# Side-chain preferences of a nanobody against a Nocardia DUF4254 protein

A single tryptophan stood out among the residues of a largely helical site on the target, a DUF4254 domain-containing protein from Nocardia. The binder was a 121-residue nanobody. All structures and binding outcomes described here were computed, and none was measured.

Target sequence: MLVQRARPRKPSESSALPSPSALLCALGGQHVQGPVSRWARELTELHRQRREQARDLAELERRRAELVDRIDTWATLQLPSAAPGVRLHDVSLGVMIDRMAAVAEEAFHLLMNDDPGGERMHAAWTRLAELEISYTDLVRAVGDGRRRLPPKRVGPLPAPGTE

Starting nanobody: QVQLVESGGALVQPGGSLRLSCAASGFTSGLYVQRWYRQAPGKEREWVAGIIGRGGSTSYEDSVEGRFTISRDDARNTVYLQMNSLKPEDTAVYYCAAIVIKSVRDLSKYWGQGTQVTVSS

Folding the sequences together gives this model.
């Protein structure tokens, strides 16, 4: 007796990595659908509060670490497992998005202020562009099964503004 | 194509208040940075205030901070500049600008035509 197989279900918006443009909008404070975009927006807000020297830096760091861990848990649970032996990316998804949030917050802050000095703005925008390209490449490689993500971050989060 | 139309410029006495509006049309997908600039006679155009994103982070030039407030009404697609405690030094043509960011390498800048604010005793 033959059993008819149901078609695979398409992933929902909540089970896919945001596109580079959607992520950029979320990092800029727009509400974009999906949990990764929401957590990215929240990370940018934490980096803004840090830049403005909000009083409870220890609480900001705890919330930052929590958001990174949520992104990594989401990636482990929602993204397909890659075959063993597929190249492991250098950092977890949460660490990568946290870095993008820090750089985006600085770049957009400088863009908003129209700083005529130019050099700091150019450097921040260049760093953001490099990270956007890296994220675009990562999304493509993960989707193609050519890269897998570490399931969690390795070690403590770097302080914002460090290499 | 994005079009920006400012309104609300007027003649006011020192200490008075005005609210400028910048109505936008033709917005497409992307991130928007919206700004107010001003240009006094014989001077270069200078940045006044900026706002980014929905519910957005704001920033102000030092001489207007505490007196001016930028805000956005997403439903009307309109950015406002509330100007309080106006001084003769605030006399200028005020311009609305938008930077539409579709990607880090795809930015477009748009300007309105300006609205005159005159603060005079």
């Amino acid at each position: 007796m033959l059993v008819q197989r149901a078609r695979p279900r398409k992933p929902s918006e909540s089970s896919a990595l945001p596109s580079p443009s959607a992520l950029l909008c979320a990092l800029g404070g727009q509400h974009v659908q999906g949990p990764v975009s929401r957590w990215a927006r929240e990370l940018t807000e934490l980096h803004r509060q840090r830049r403005e020297q909000a009083r409870d830096l220890a609480e900001l760091e705890r919330r930052r670490a929590e958001l990174v861990d949520r992104i990594d848990t989401w990636a482990t649970l929602q993204l397909p497992s890659a075959a063993p032996g597929v190249r492991l990316h250098d950092v977890s998804l949460g660490v990568m998005i946290d870095r993008m949030a820090a750089v985006a917050e600085e770049a957009f802050h400088l863009l908003m202020n129209d700083d005529p000095g130019g050099e700091r703005m150019h450097a921040a925008w260049t760093r953001l562009a490099e990270l956007e390209i890296s994220y675009t490449d990562l999304v493509r490689a993960v989707g193609d099964g050519r890269r897998r993500l570490p399931p969690k971050r390795v070690g403590p989060l770097p302080a914002p503004g460090t290499e | 194509q994005v079009q920006l139309v400012e309104s609300g410029g007027a003649l006011v006495q020192p200490g008075g208040s005005l609210r400028l509006s910048c109505a936008a049309s033709g917005f497409t997908s992307g991130l928007y940075v919206q700004r107010w600039y001003r240009q006094a006679p014989g001077k270069e155009r200078e940045w006044v205030a900026g706002i980014i994103g929905r519910g957005g982070s704001t920033s102000y030039e030092d001489s207007v901070e505490g007196r001016f407030t930028i805000s956005r009404d997403d439903a009307r697609n309109t950015v406002y500049l509330q100007m309080n405690s106006l001084k003769p030094e605030d006399t200028a043509v005020y311009y609305c600008a938008a930077i539409v960011i579709k990607s880090v390498r795809d930015l477009s800048k748009y300007w309105g035509q300006g609205t005159q604010v005159t603060v005079s005793s």

Numbering ran sequentially along each chain, not by an antibody scheme. Initially, the binder's CDR3 gathered around that tryptophan, W125, while CDR1, CDR2 and two framework residues met target F108 and L111 to D114. CDR1 and CDR2 also reached the target's G28 to H31 segment. Each candidate was made from, and compared with, the working design, the best found up to that point.

## CDR1 and the surface around target M112

The substitution G30→L replaced a CDR1 glycine that grazed target C25 and Q30. It was expected to leave binding about as it was, and was not kept. Leucine only brushed target Q30, apparently finding little to bury itself against.

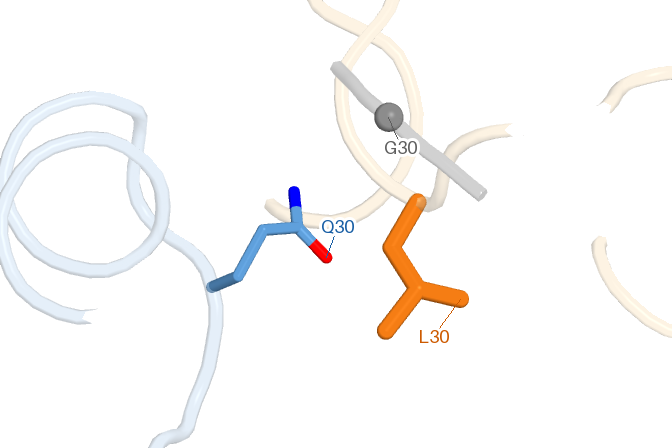
G30→L beside target Q30, with the old binder overlaid on the new pose, the old residue in gray, the new in orange and the target in blue. The close-ups each come from a single predicted structure, whose polar contacts are dashed; the text goes by what most predictions agree on, which may be fewer bonds.

R35→H/I99→W altered a CDR1 arginine, salt-bridged to target D114 and hydrogen-bonded to the L111 backbone, and a CDR3 isoleucine resting on that same leucine. With both introduced, the predicted verdict was no real change, and the working design stood. Histidine lost the salt bridge but bonded to the backbones of target L111 and M112, which may have compensated. Tryptophan maintained the L111 contact.

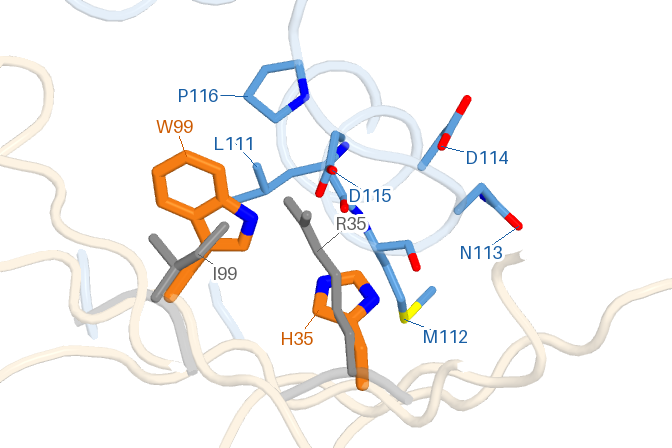
R35→H/I99→W along target L111 to P116.

G50→N added a side chain where CDR2 lightly touched target M112. In the prediction it made the binder less potent, and glycine stayed. Asparagine bonded to the M112 backbone, but binder W47 lost its own bond there, V33 lost contact with that methionine, and Y37 lost its bond to target D114. The added bulk probably displaced well-seated neighbours.

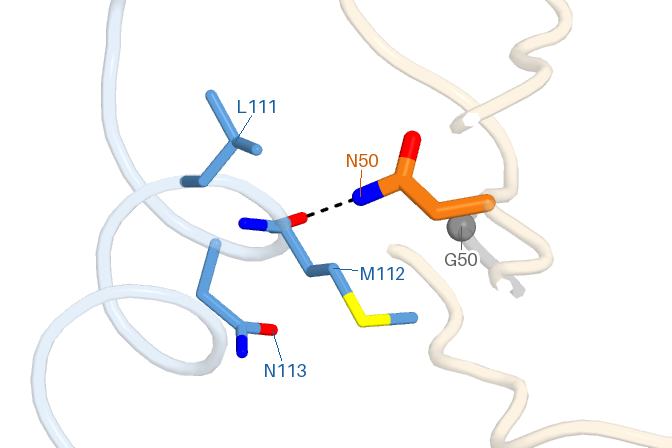
G50→N beside target L111, M112 and N113.

## The binder loops and the helix bearing target W125

L31→H/L107→Y exchanged two leucines, the first lying against target G28, Q30 and F108, the second against W125. Computed affinity fell sharply, and the pair was discarded. No reliable pose emerged. More polar rings may have suited these largely hydrophobic contacts poorly, though neither substitution was tested alone.

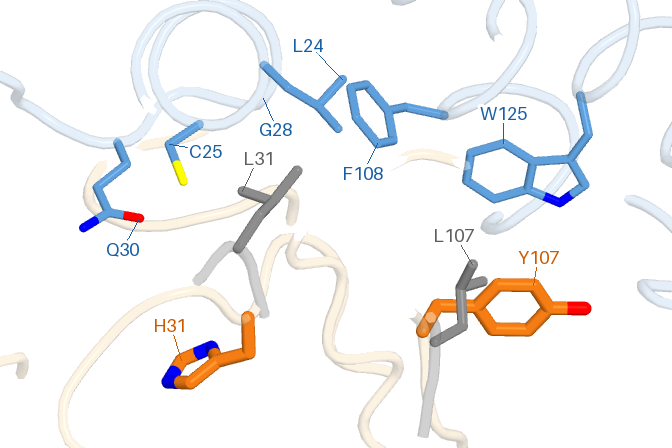
L31→H/L107→Y with target G28, Q30, F108 and W125.

G30→Q/I101→M changed the glycine near target C25 and Q30, along with a CDR3 isoleucine that leaned on target W125. This candidate was expected to bind far more weakly and was dropped. It could not be placed with confidence. Since position 30 had tolerated leucine, suspicion fell tentatively on the exchange of branched isoleucine for flexible methionine.

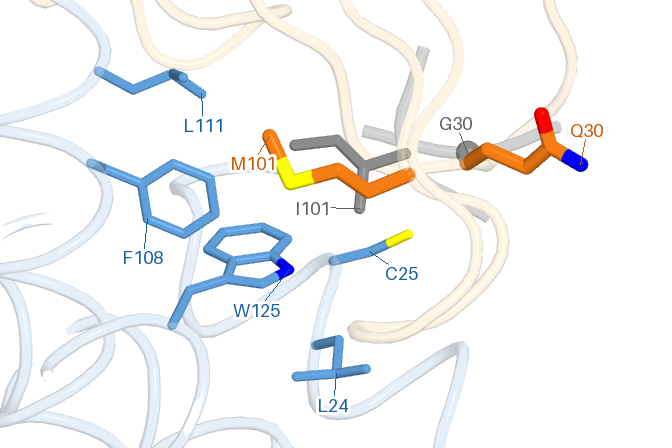
G30→Q/I101→M with target C25, F108, L111 and W125.

Y32→F/G50→M/V104→K combined two marginal positions, near target Q30 and M112 respectively, with a CDR3 valine nestled among target L24, W125, L128, A129 and E132. The set was predicted to weaken binding greatly and was rejected. The pose was uncertain, but burying a lysine charge and crowding position 50 were both plausible causes.

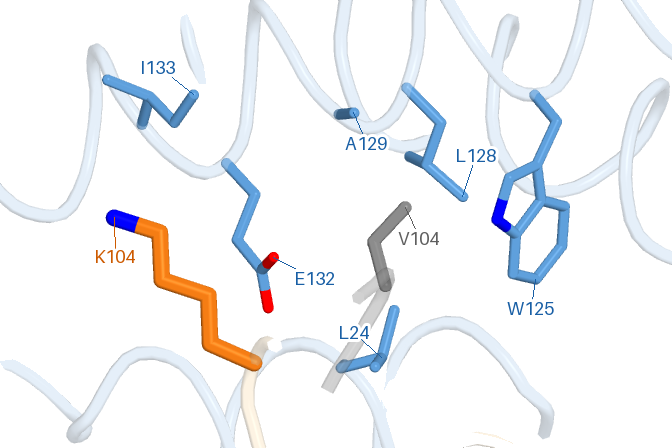
V104→K among target W125, L128, A129 and E132, with the variant overlaid on the earlier design's pose.

I99→G removed the CDR3 side chain that covered target L111. The computed verdict was severe impairment, so isoleucine remained. No dependable complex was obtained. Given the earlier tolerance of tryptophan, this position probably needed hydrophobic bulk, and glycine may also have loosened the loop.

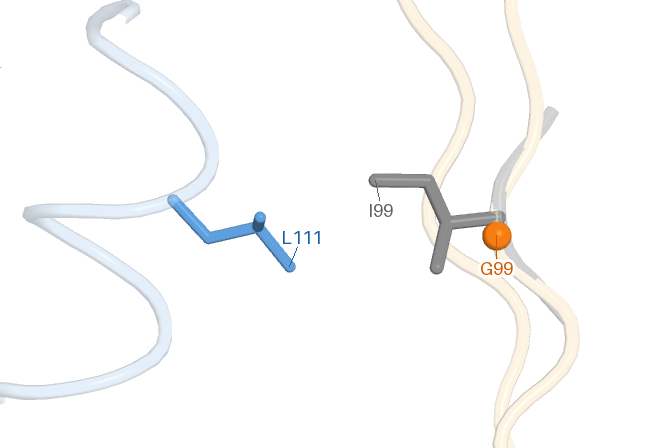
I99→G opposite target L111.

Y32→T/V104→A shrank both the tyrosine skimming target Q30 and the valine lodged between target L24 and the W125 helix. The pair rendered the binder more potent in the model and entered the working design. Alanine retained target L128, A129 and E132, including a backbone hydrogen bond to E132. Binder I101 now reached target L111, and binder R105 reached A129 and I133. A smaller residue may have let CDR3 settle closer, although the two contributions were not separated.

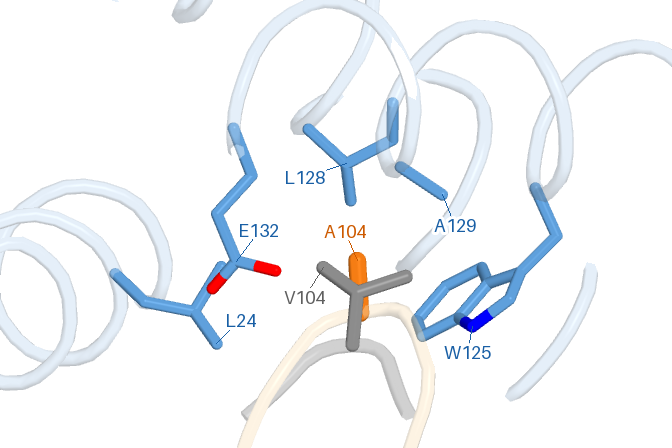
V104→A among target L24, W125, L128, A129 and E132.

## The two flanks of the site

L31→Y/T32→V/S57→N changed the leucine against target G28, Q30 and F108, the threonine just touching Q30, and a CDR2 serine against target M112. Predicted affinity dropped steeply, and none was retained. Tyrosine kept the leucine's partners and bonded to the G28 backbone, while binder R105 gained a salt bridge to target E132. However, valine had no stable partner, asparagine made only glancing contacts, and binder V33 lost target M112. Poorer coverage of that methionine may have outweighed the polar gains.

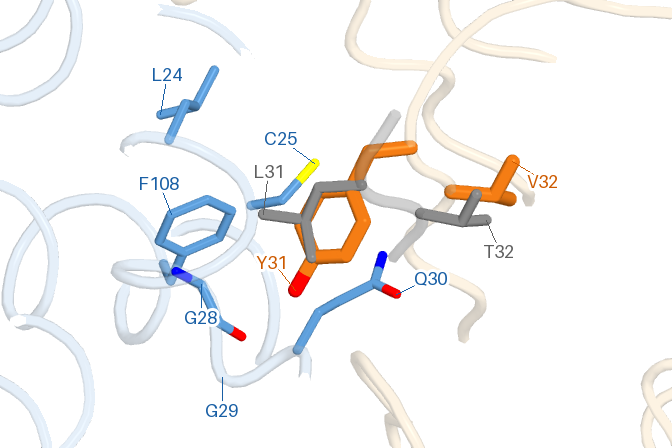
L31→Y/T32→V near target G28, Q30 and F108.

R105→E reversed the charge of a CDR3 residue lying across target A129 and I133. The candidate was expected to bind about as tightly, so arginine stayed. Glutamate kept only A129, while binder L31 picked up target C25. Charge here seemed to matter little, despite the nearby target E132.

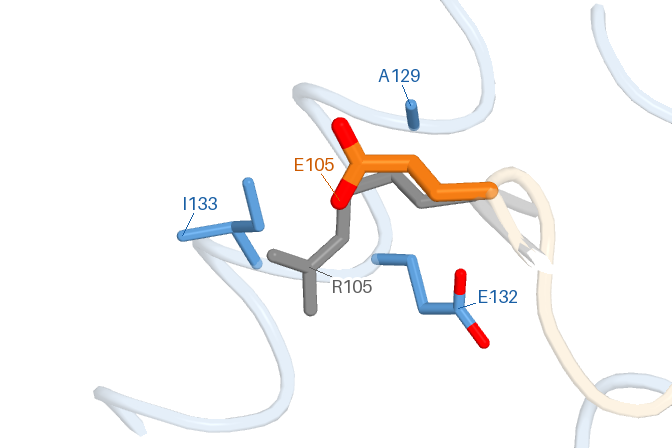
R105→E beside target A129, E132 and I133.

I52→M/A104→F altered the CDR2 isoleucine on target F108 and M112 and the alanine on target L128, A129 and E132. The pair was predicted to weaken binding markedly and was set aside. Methionine kept the same partners, and phenylalanine traded A129 for target L24, L27 and W125. The contacts alone did not explain the decline, though the large ring may have strained the fit.

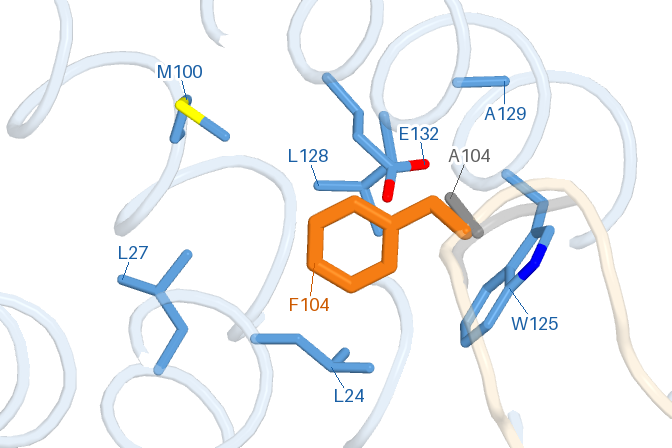
A104→F among target L24, L27, W125, L128 and E132.

## The target's Q30 loop and the wider interface

R54→D replaced a CDR2 arginine that made only passing contact with target G29 and Q30. The modelled verdict was improved binding, and aspartate joined the working design. It lay against target Q30 and hydrogen-bonded to both the backbone and side chain of target H31, while binder L31 gained target C25. A short hydrogen-bond acceptor probably matched this loop's donors better than a long cation did.

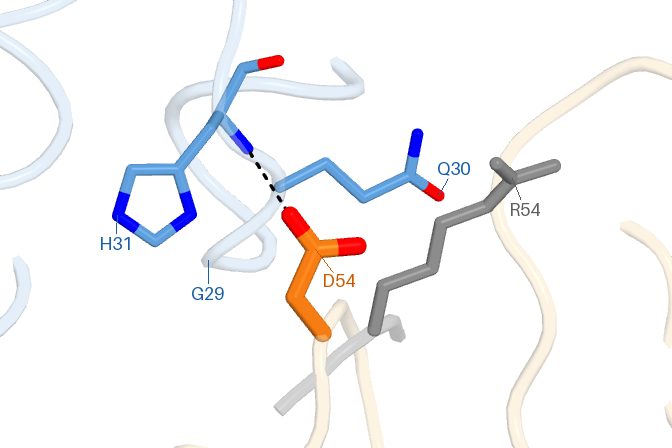
R54→D beside target G29, Q30 and H31.

V33→F/S57→V/I99→Y enlarged a valine on target L111 and M112, a serine then grazing target R48 and M112, and the isoleucine on L111. The set made the binder less potent in the prediction and was not adopted. Both rings kept their predecessors' partners, and the new valine engaged R48 and M112 more fully. Yet binder Y37 lost target D114, and binder I101 lost target F108, suggesting that the combined bulk pushed neighbours away.

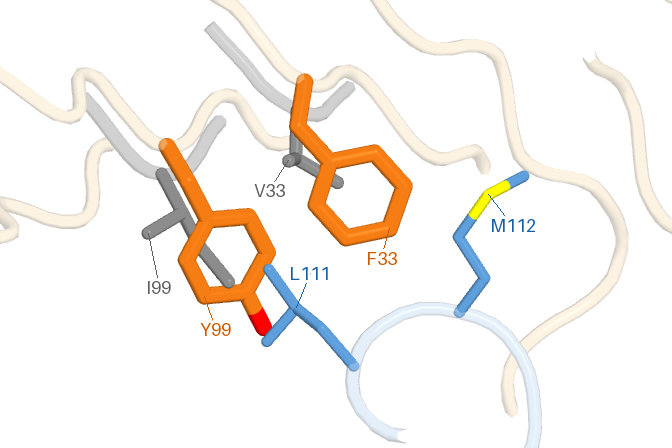
V33→F/I99→Y against target L111 and M112.

G30→V/T58→F/A104→H changed the glycine near target C25 and Q30, a threonine skimming target M112, and the alanine that contacted target L128 and A129 and bonded to E132. Computed affinity fell, leaving the working design unchanged. Valine and phenylalanine remained peripheral. Histidine added hydrogen bonds to target W125 and E132 but lost L128, and binder R105 lost target A129. Extra polar bonds perhaps could not replace a compact fit, though histidine's role was not isolated.

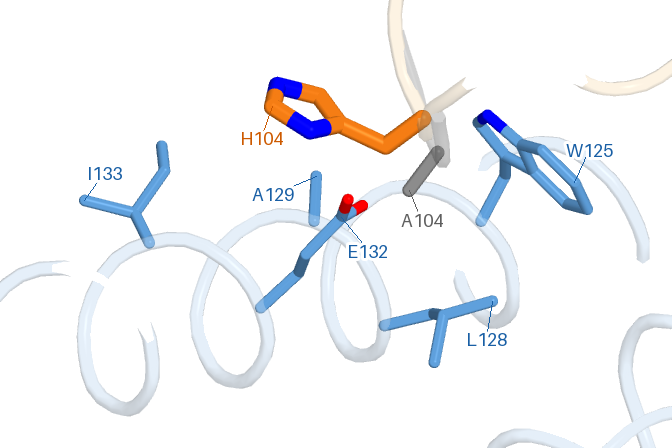
A104→H among target W125, L128, A129, E132 and I133.

G30→L/K102→R/K109→E involved the same glycine, a CDR3 lysine brushing target S21 and L24, and another lysine with no lasting target contact. The candidate was expected to bind more tightly, and all three substitutions were carried forward. The new residues made little or no contact themselves, but binder L31 gained target L24 and binder R35 gained target M112. The benefit was probably indirect, through loop shape or overall charge, and could not be assigned to one substitution. G30→L alone had earlier been neutral.

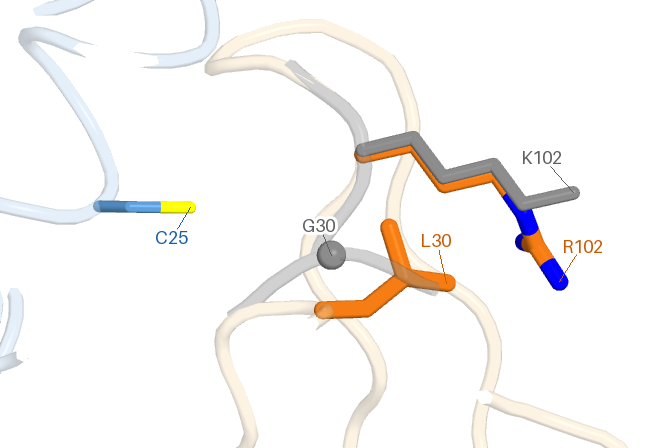
G30→L/K102→R with target C25.

## The interface as a whole

That last candidate was the best overall. It carried G30→L/Y32→T/R54→D/K102→R/V104→A/K109→E, had a confidently modelled interface, and was predicted to bind far better than the starting nanobody.

Final sequence: QVQLVESGGALVQPGGSLRLSCAASGFTSLLTVQRWYRQAPGKEREWVAGIIGDGGSTSYEDSVEGRFTISRDDARNTVYLQMNSLKPEDTAVYYCAAIVIRSARDLSEYWGQGTQVTVSS

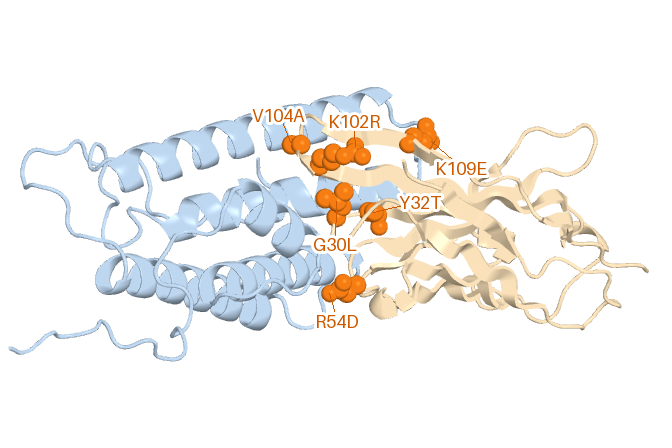
The final complex, with the target in pale blue, the binder in pale orange and side chains that differ from the start as orange spheres.

The predictions favored an aliphatic core: binder L31 between target L24 and F108, V33, I52 and I99 over target F108, L111 and M112, and I101 and L107 against target W125. Polar anchors bordered it, with binder R35 and Y37 holding target D114, W47 bonding to the target's M112 backbone, and S59 to target N113. The clearest single gain came from a short acidic side chain at binder position 54, facing target H31. Small residues were preferred at binder position 50 and, judging from combined substitutions, at 104, whereas 105 accepted either charge.

The predictions argued against stripping the side chain from binder position 99 or filling position 50 and, less certainly, against polar rings at 31 and large or charged residues at 104. New hydrogen bonds tended not to help when they cost established contacts, particularly those around target M112 and D114.